A histidine on a short helical stretch, beside exposed strand edges, marks this site on the septum formation-related domain-containing protein from Micromonospora. The binder is a 71-residue miniprotein. All structures and binding changes here come from computational prediction, not laboratory measurement.

Target sequence: MLPGCAAGDVRLPAGAHCASELECYGPVRLRRDRAEATRVPCDGRHTWETYAEGDLPAALAGAGHGAVVADPAIQQVCNLSTFRLASGMPQATGWNLEVLPPAGTELDRTYRCLAGRGVDALAVPTLTGR

Starting binder: MEVKREYKGLTFVFDVDYKVLIVFKGEYIVSSAARNGIFKEVYKRLKAKGLSNEEILDEMIKEYYRRIVNA

Folding the sequences together gives this model.
Amino acid sequence: MLPGCAAGDVRLPAGAHCASELECYGPVRLRRDRAEATRVPCDGRHTWETYAEGDLPAALAGAGHGAVVADPAIQQVCNLSTFRLASGMPQATGWNLEVLPPAGTELDRTYRCLAGRGVDALAVPTLTGR
Amino acid sequence: MEVKREYKGLTFVFDVDYKVLIVFKGEYIVSSAARNGIFKEVYKRLKAKGLSNEEILDEMIKEYYRRIVNA
């Protein structure tokens, strides 16, 4: 659980919530204009760490990556302010942000807000370790 | 509609329809959700000045380095 989430009084935007556990991912690729990544152990090499989650609006189910990242509801959750609040990082220098939509299954509509520093650049659960 | 540039080993893709910058290293996305509001405002300002989409992308690449990489 991220430091800002563990405090119990996290002021995340409406529709945003903290992941119940730390999630880490390998590199993100576009397949048929949809972002995909493989979940990997956080104590090994990884590219992205989840800092927030939200429920994907129904209108975006199958939308292309540009539409997803530009969507106002998603931008309200996956943004620099949310990253700093959830992670406790005072600055975001060197952090890239990304949005990972749910896999094609209809059972889980949760999108993830990802933060990273480059392909396989992380080797510890950086956001939880502060 | 997309406009593309290669720079310093990265591929910068400007999605003109949604005014977002998507940055790739090879097949992998490096960034597409960071500071979207900034790139949207860069687009509005420079489009009003009459710059082409390619010229706008060149300025977005400068902003990417200034705000995300070098900031």
């Amino acid at each position: 659980m991220l430091p800002g989430c563990a405090a119990g009084d996290v002021r995340l935007p409406a529709g945003a919530h903290c992941a119940s556990e730390l999630e880490c991912y390998g590199p993100v690729r576009l397949r048929r204009d949809r972002a995909e990544a493989t979940r990997v152990p956080c104590d090994g090499r990884h590219t992205w760490e989840t800092y927030a989650e939200g429920d994907l609006p129904a209108a975006l189910a199958g939308a292309g990556h540009g539409a997803v990242v530009a969507d106002p509801a998603i931008q309200q959750v996956c943004n620099l302010s949310t990253f700093r609040l959830a992670s406790g990082m005072p600055q975001a220098t060197g952090w890239n942000l990304e949005v990972l939509p749910p896999a094609g299954t209809e059972l889980d509509r949760t999108y993830r807000c990802l933060a990273g520093r480059g392909v396989d650049a992380l080797a510890v659960p950086t956001l939880t370790g502060r | 509609m997309e406009v593309k540039r290669e720079y310093k080993g990265l591929t910068f893709v400007f999605d003109v329809d949604y005014k977002v910058l998507i940055v790739f290293k090879g097949e992998y996305i490096v960034s597409s959700a960071a500071r979207n509001g900034i790139f949207k405002e860069v687009y509005k300002r420079l489009k009003a000045k009459g710059l082409s989409n390619e010229e706008i992308l060149d300025e977005m690449i400068k902003e990417y380095y200034r705000r995300i990489v070098n900031a």

The binder's fourth strand makes backbone hydrogen bonds with target V28 and L97. Each trial edits the reference, the best binder so far, and is compared with it.

## Trial 1: F24V and Y28F

F24V shrinks a ring resting on target L30, and Y28F removes the hydroxyl from one lying against target P27, R29 and V119. The pair is inferior by the score. V24 has no steady contact and F28 loses V119; either loss may be responsible.

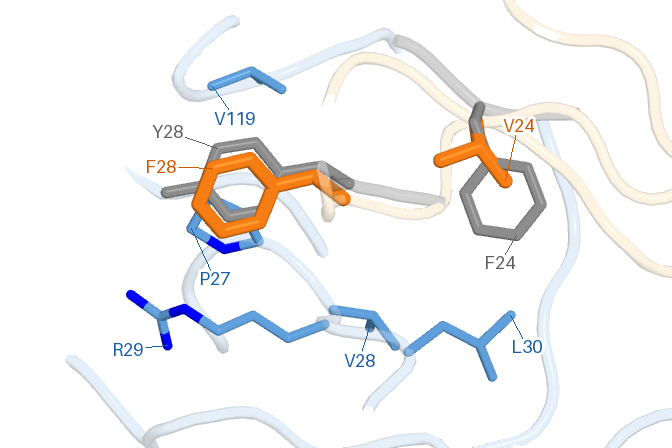
F24V and Y28F near target P27, R29, L30 and V119, with old side chains gray, new ones orange and target residues blue. Here and below, any dashes link polar atoms that lie close in one sampled model; the text goes by what most predictions agree on, which may be fewer bonds.

## Trial 2: I29S and V30N

I29S replaces a side chain nestled against target V28, L30 and H65, while V30N replaces one grazing target W48 and N96. The calculation disfavors the variant. S29 gains a hydrogen bond to target E98 but leaves L30 and H65, and binder S32 loses its bond to H65. The new bond apparently cannot repay these losses, though N30 may contribute.

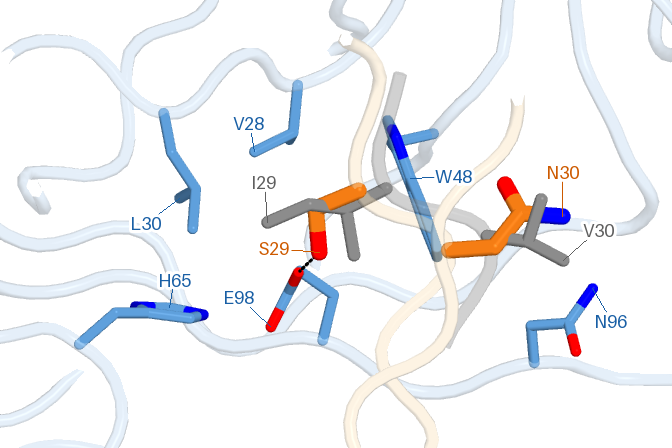
I29S and V30N with target V28, L30, W48, H65, N96 and E98.

## Trial 3: D15T and S32K

D15T alters a residue just reaching target G66, and S32K lengthens a serine hydrogen-bonded to target H65 and E98. A much weaker binder is expected. The complex cannot be modelled reliably, plausibly because lysine is too long for the serine's niche, although the edits are not separated.

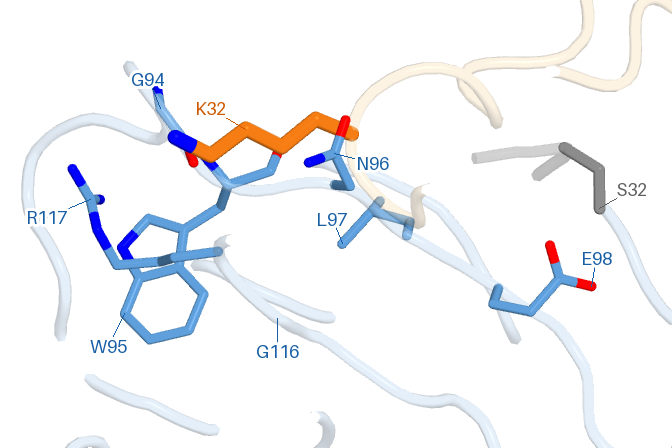
S32K laid onto the earlier design's pose, near target N96, L97 and E98.

## Trial 4: V30G

V30G removes a side chain that only brushes target W48 and N96. This single edit is strongly disfavored, leaving no dependable binding geometry. Valine favors strands whereas glycine is flexible, so V30 probably helps hold the binding strand in shape.

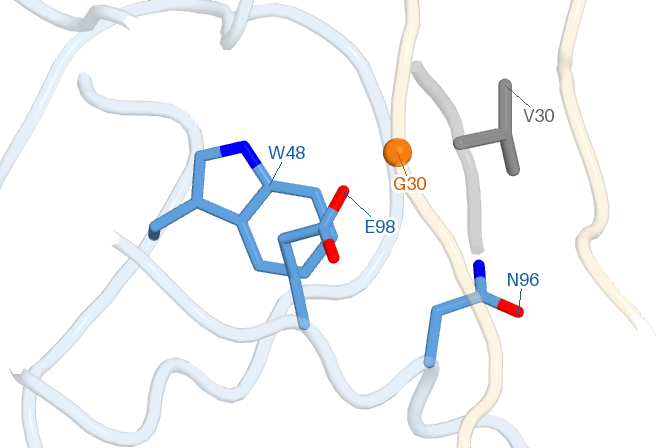
V30G beside target W48, N96 and E98.

## Trial 5: F24V and E27V

F24V again trims the ring on target L30, now with E27V, which replaces the salt-bridge partner of target R29. Together they are predicted to destabilize the complex greatly. The binder's placement becomes uncertain, perhaps because neighboring nonpolar and charged anchors vanish together.

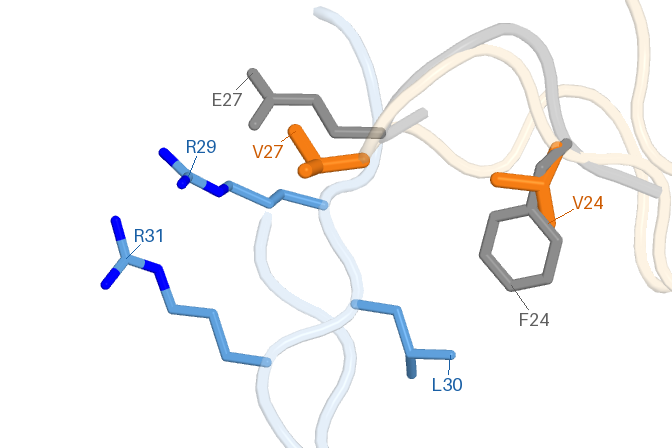
F24V and E27V near target R29, L30 and R31.

## Trial 6: I22V

I22V shortens a third-strand residue in marginal contact with target H65. It is superior by the score and enters the reference. V22 settles against H65 and binder I29 reaches target E98, although binder S32 loses a backbone bond to E98. The smaller side chain may permit closer seating.

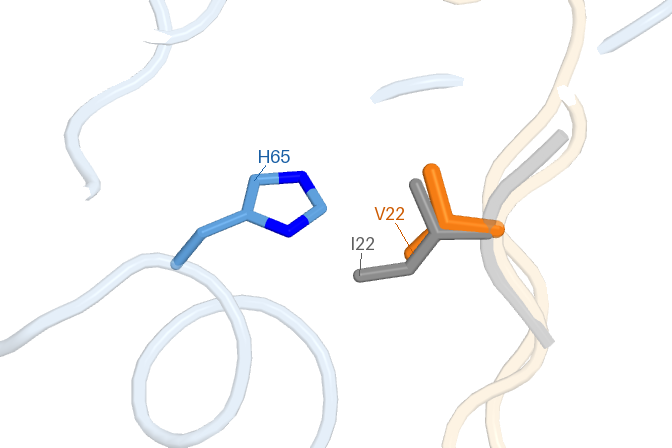
I22V next to target H65.

## Trial 7: E27K and Y28R

E27K reverses the charge paired with target R29, and Y28R replaces the ring against target P27, R29 and V119. The result is far inferior by the score, with no reliable docking. Repulsion from R29 and loss of aromatic packing are both plausible causes.

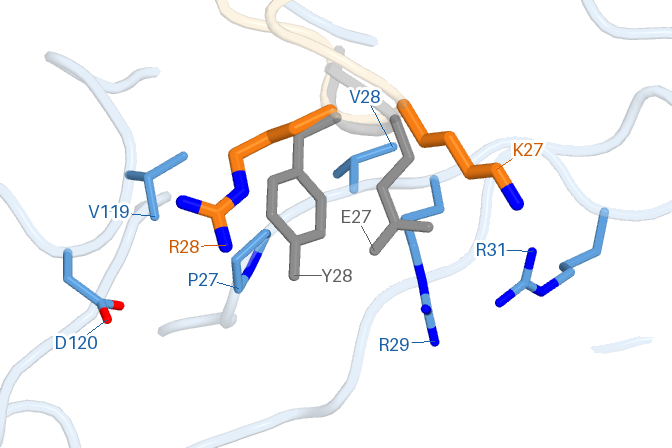
E27K and Y28R laid onto the earlier design's pose, near target P27, R29, R31 and V119.

## Trial 8: K19E and A34G

K19E reverses a third-strand charge with no steady target partner, and A34G removes a loop methyl touching target V69 and Q75. The variant is expected to be a stronger binder, and both edits carry forward. G34 only skims those residues, but binder R35 and N36 gain backbone hydrogen bonds to Q75, and binder Y28 bonds to target R29. Glycine may let the loop adjust, though K19E could also matter.

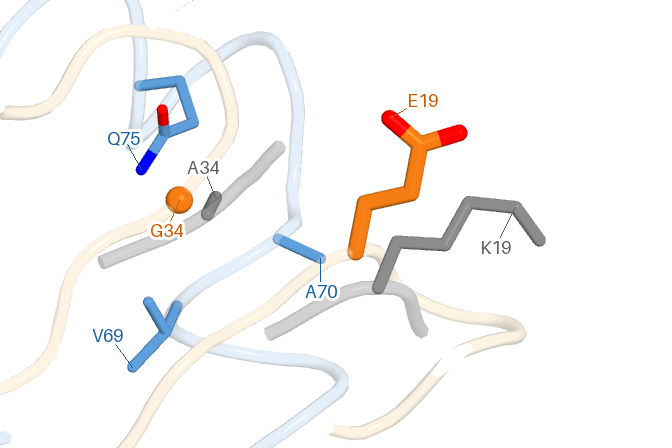
A34G and K19E, with target V69, A70 and Q75.

## Trial 9: K49E

K49E reverses a charge on the binder's first helix that has no lasting target contact. The score is essentially unchanged, and the reference stands. E49 likewise finds no partner, which probably explains the indifference.

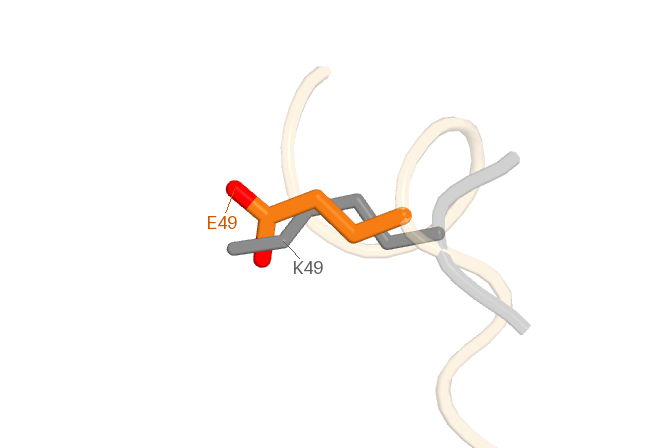
K49E, with no target residue close enough to draw.

## Trial 10: I29V

I29V trims the side chain against target V28, L30 and H65. The calculation rates it about equal, so I29 stays. Valine loses H65 but keeps the other contacts, suggesting that a compact, branched, nonpolar residue suffices.

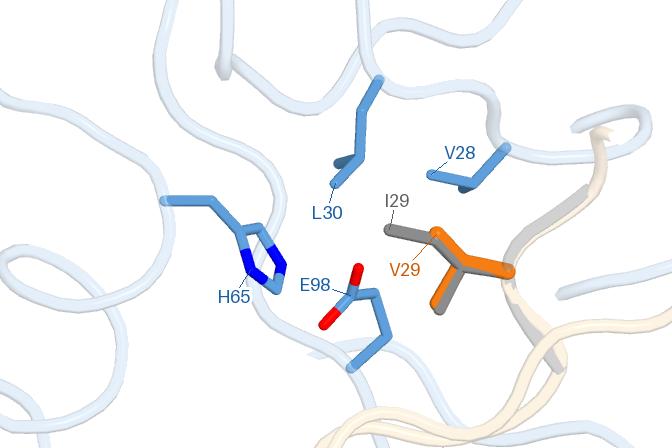
I29V among target V28, L30, H65 and E98.

## Trial 11: E27Y

E27Y replaces a loop glutamate that now only grazes target V28, R29 and L30. Predicted binding is about the same, and the edit is not kept. Tyrosine sits just as loosely, so the negative charge seems dispensable in this reference.

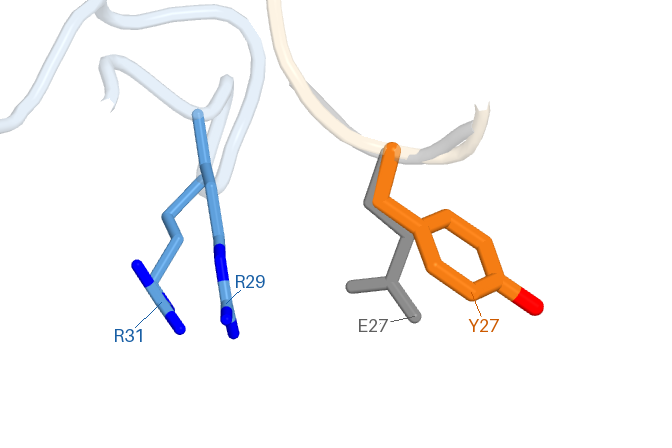
E27Y near target R29 and R31.

## Trial 12: Y18I and E27K

Y18I replaces a loop ring covering target G66, A67 and A70, while E27K reverses the charge loosely adjoining target R29. A weaker binder is expected. I18 loses A67, K27 presses near the like-charged R29, and binder Y28 loses its hydrogen bond to that arginine. Reduced helix coverage and repulsion may both count.

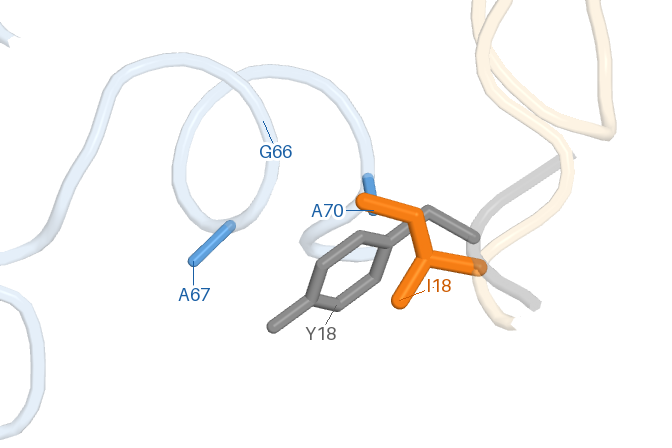
Y18I against target G66, A67 and A70.

## Trial 13: L51A and M60I

L51A, in a loop, and M60I, in the second helix, alter residues without steady target contacts. The calculation favors the pair, which joins the reference. Neither new residue engages the target, and some contacts lapse, including the hydrogen bond from binder Y28 to target R29. The contacts do not explain this gain.

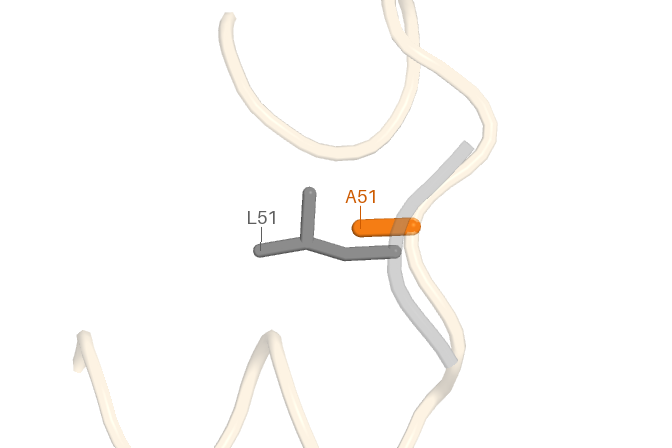
L51A, with no target residue within drawing range.

## Trial 14: R35L and I68Y

R35L changes a loop residue brushing target Q75, and I68Y enlarges a second-helix residue resting on target G94 and W95. They are predicted to destabilize the complex markedly. L35 has no steady contact and Y68 keeps only W95. Hydrogen bonds from binder S31, N36 and R67 to target N96, Q75 and G94, respectively, disappear, suggesting that both loop and helix are disturbed.

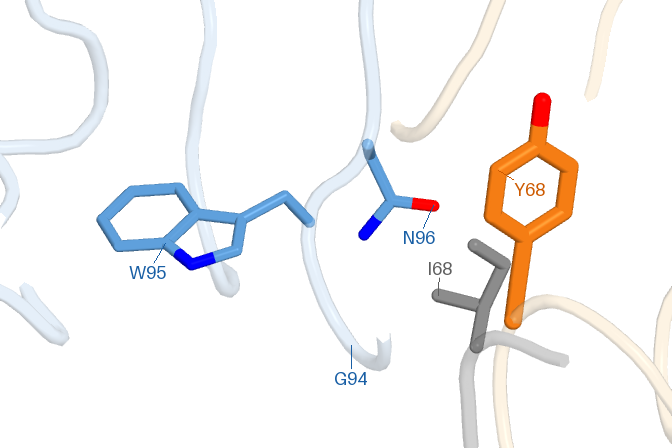
I68Y near target G94, W95 and N96.

## Trial 15: I29F and R67M

I29F enlarges the residue against target V28, L30 and H65; R67M changes one whose backbone bonds to target G94. The variant is far inferior by the score. M67 keeps that bond, and F29 additionally reaches target R29, A35 and E98, but binder V22 and F24 lose H65 and L30. The ring may crowd out its neighbors, though R67M is not tested alone.

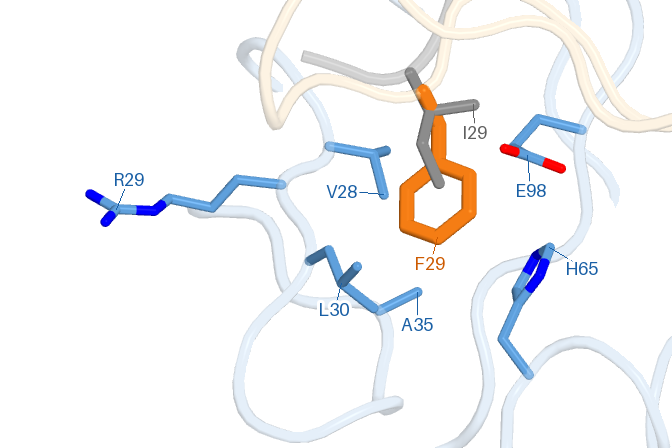
I29F among target V28, R29, L30, A35, H65 and E98.

## Trial 16: I68Y

I68Y alone replaces the isoleucine on target G94 and W95. It is disfavored by the calculation. Tyrosine trades G94 for target N96, perhaps fitting this loop poorly. The loss is smaller than in trial 14, implying that R35L adds to the penalty there.

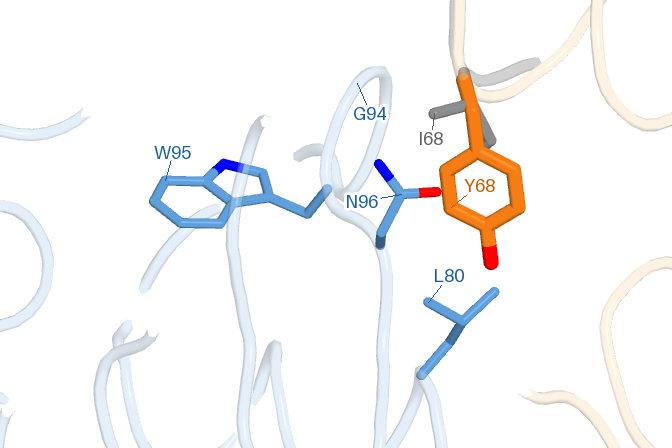
I68Y with target L80, G94, W95 and N96.

## Trial 17: I29L and S32A

I29L reshapes the side chain on target V28, L30 and H65. S32A removes the hydroxyl from a serine that bonds to target H65 and E98 and touches V69. The variant is expected to be a much weaker binder. L29 retains its contacts and adds target R29, whereas A32 keeps only the backbone bond to target L97. The missing hydroxyl is the likelier cause, although leucine's different branching may contribute.

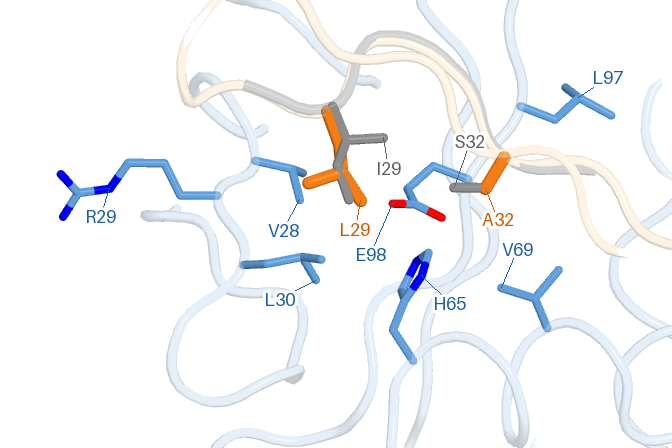
I29L and S32A with target V28, L30, H65, V69, L97 and E98.

## What the target wants

The best design is the reference from trial 13, carrying K19E, I22V, A34G, L51A and M60I. It is far superior to the start by the score, and its interface is confidently predicted.

Final binder: MEVKREYKGLTFVFDVDYEVLVVFKGEYIVSSAGRNGIFKEVYKRLKAKGASNEEILDEIIKEYYRRIVNA

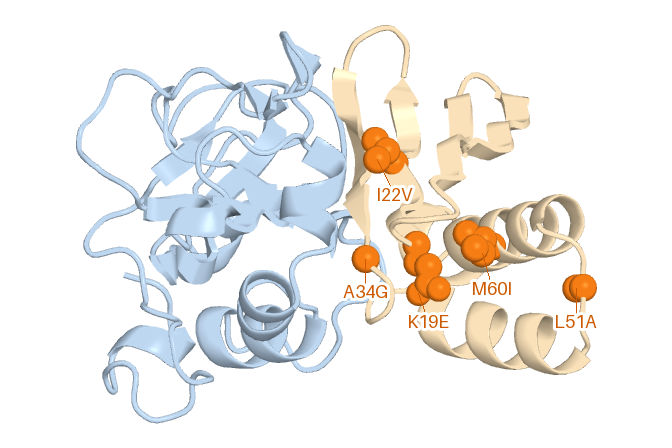
The final complex, with the target pale blue, the binder pale orange and side chains that differ from the start as orange spheres.

The predictions favor a binder strand whose backbone bonds to target V28 and L97. Along it, they prefer isoleucine or valine at position 29, valine over glycine at 30, and probably serine at 32 to bridge target H65 and E98. Valine at binder position 22 also suits H65.

Around this center, the favored design keeps aromatic Y18 on the target helix, F24 on target L30 and Y28 against target P27, R29 and V119. Its glycine-containing loop bonds to target Q75, and isoleucine is preferred to tyrosine at binder position 68, against target G94 and W95.

The calculations disfavor variants with serine or phenylalanine at binder position 29, lysine or alanine at 32, or positive charge beside target R29, although each was tried only alongside another edit. Extra contacts at one position appear to be a poor trade when neighboring ones are lost.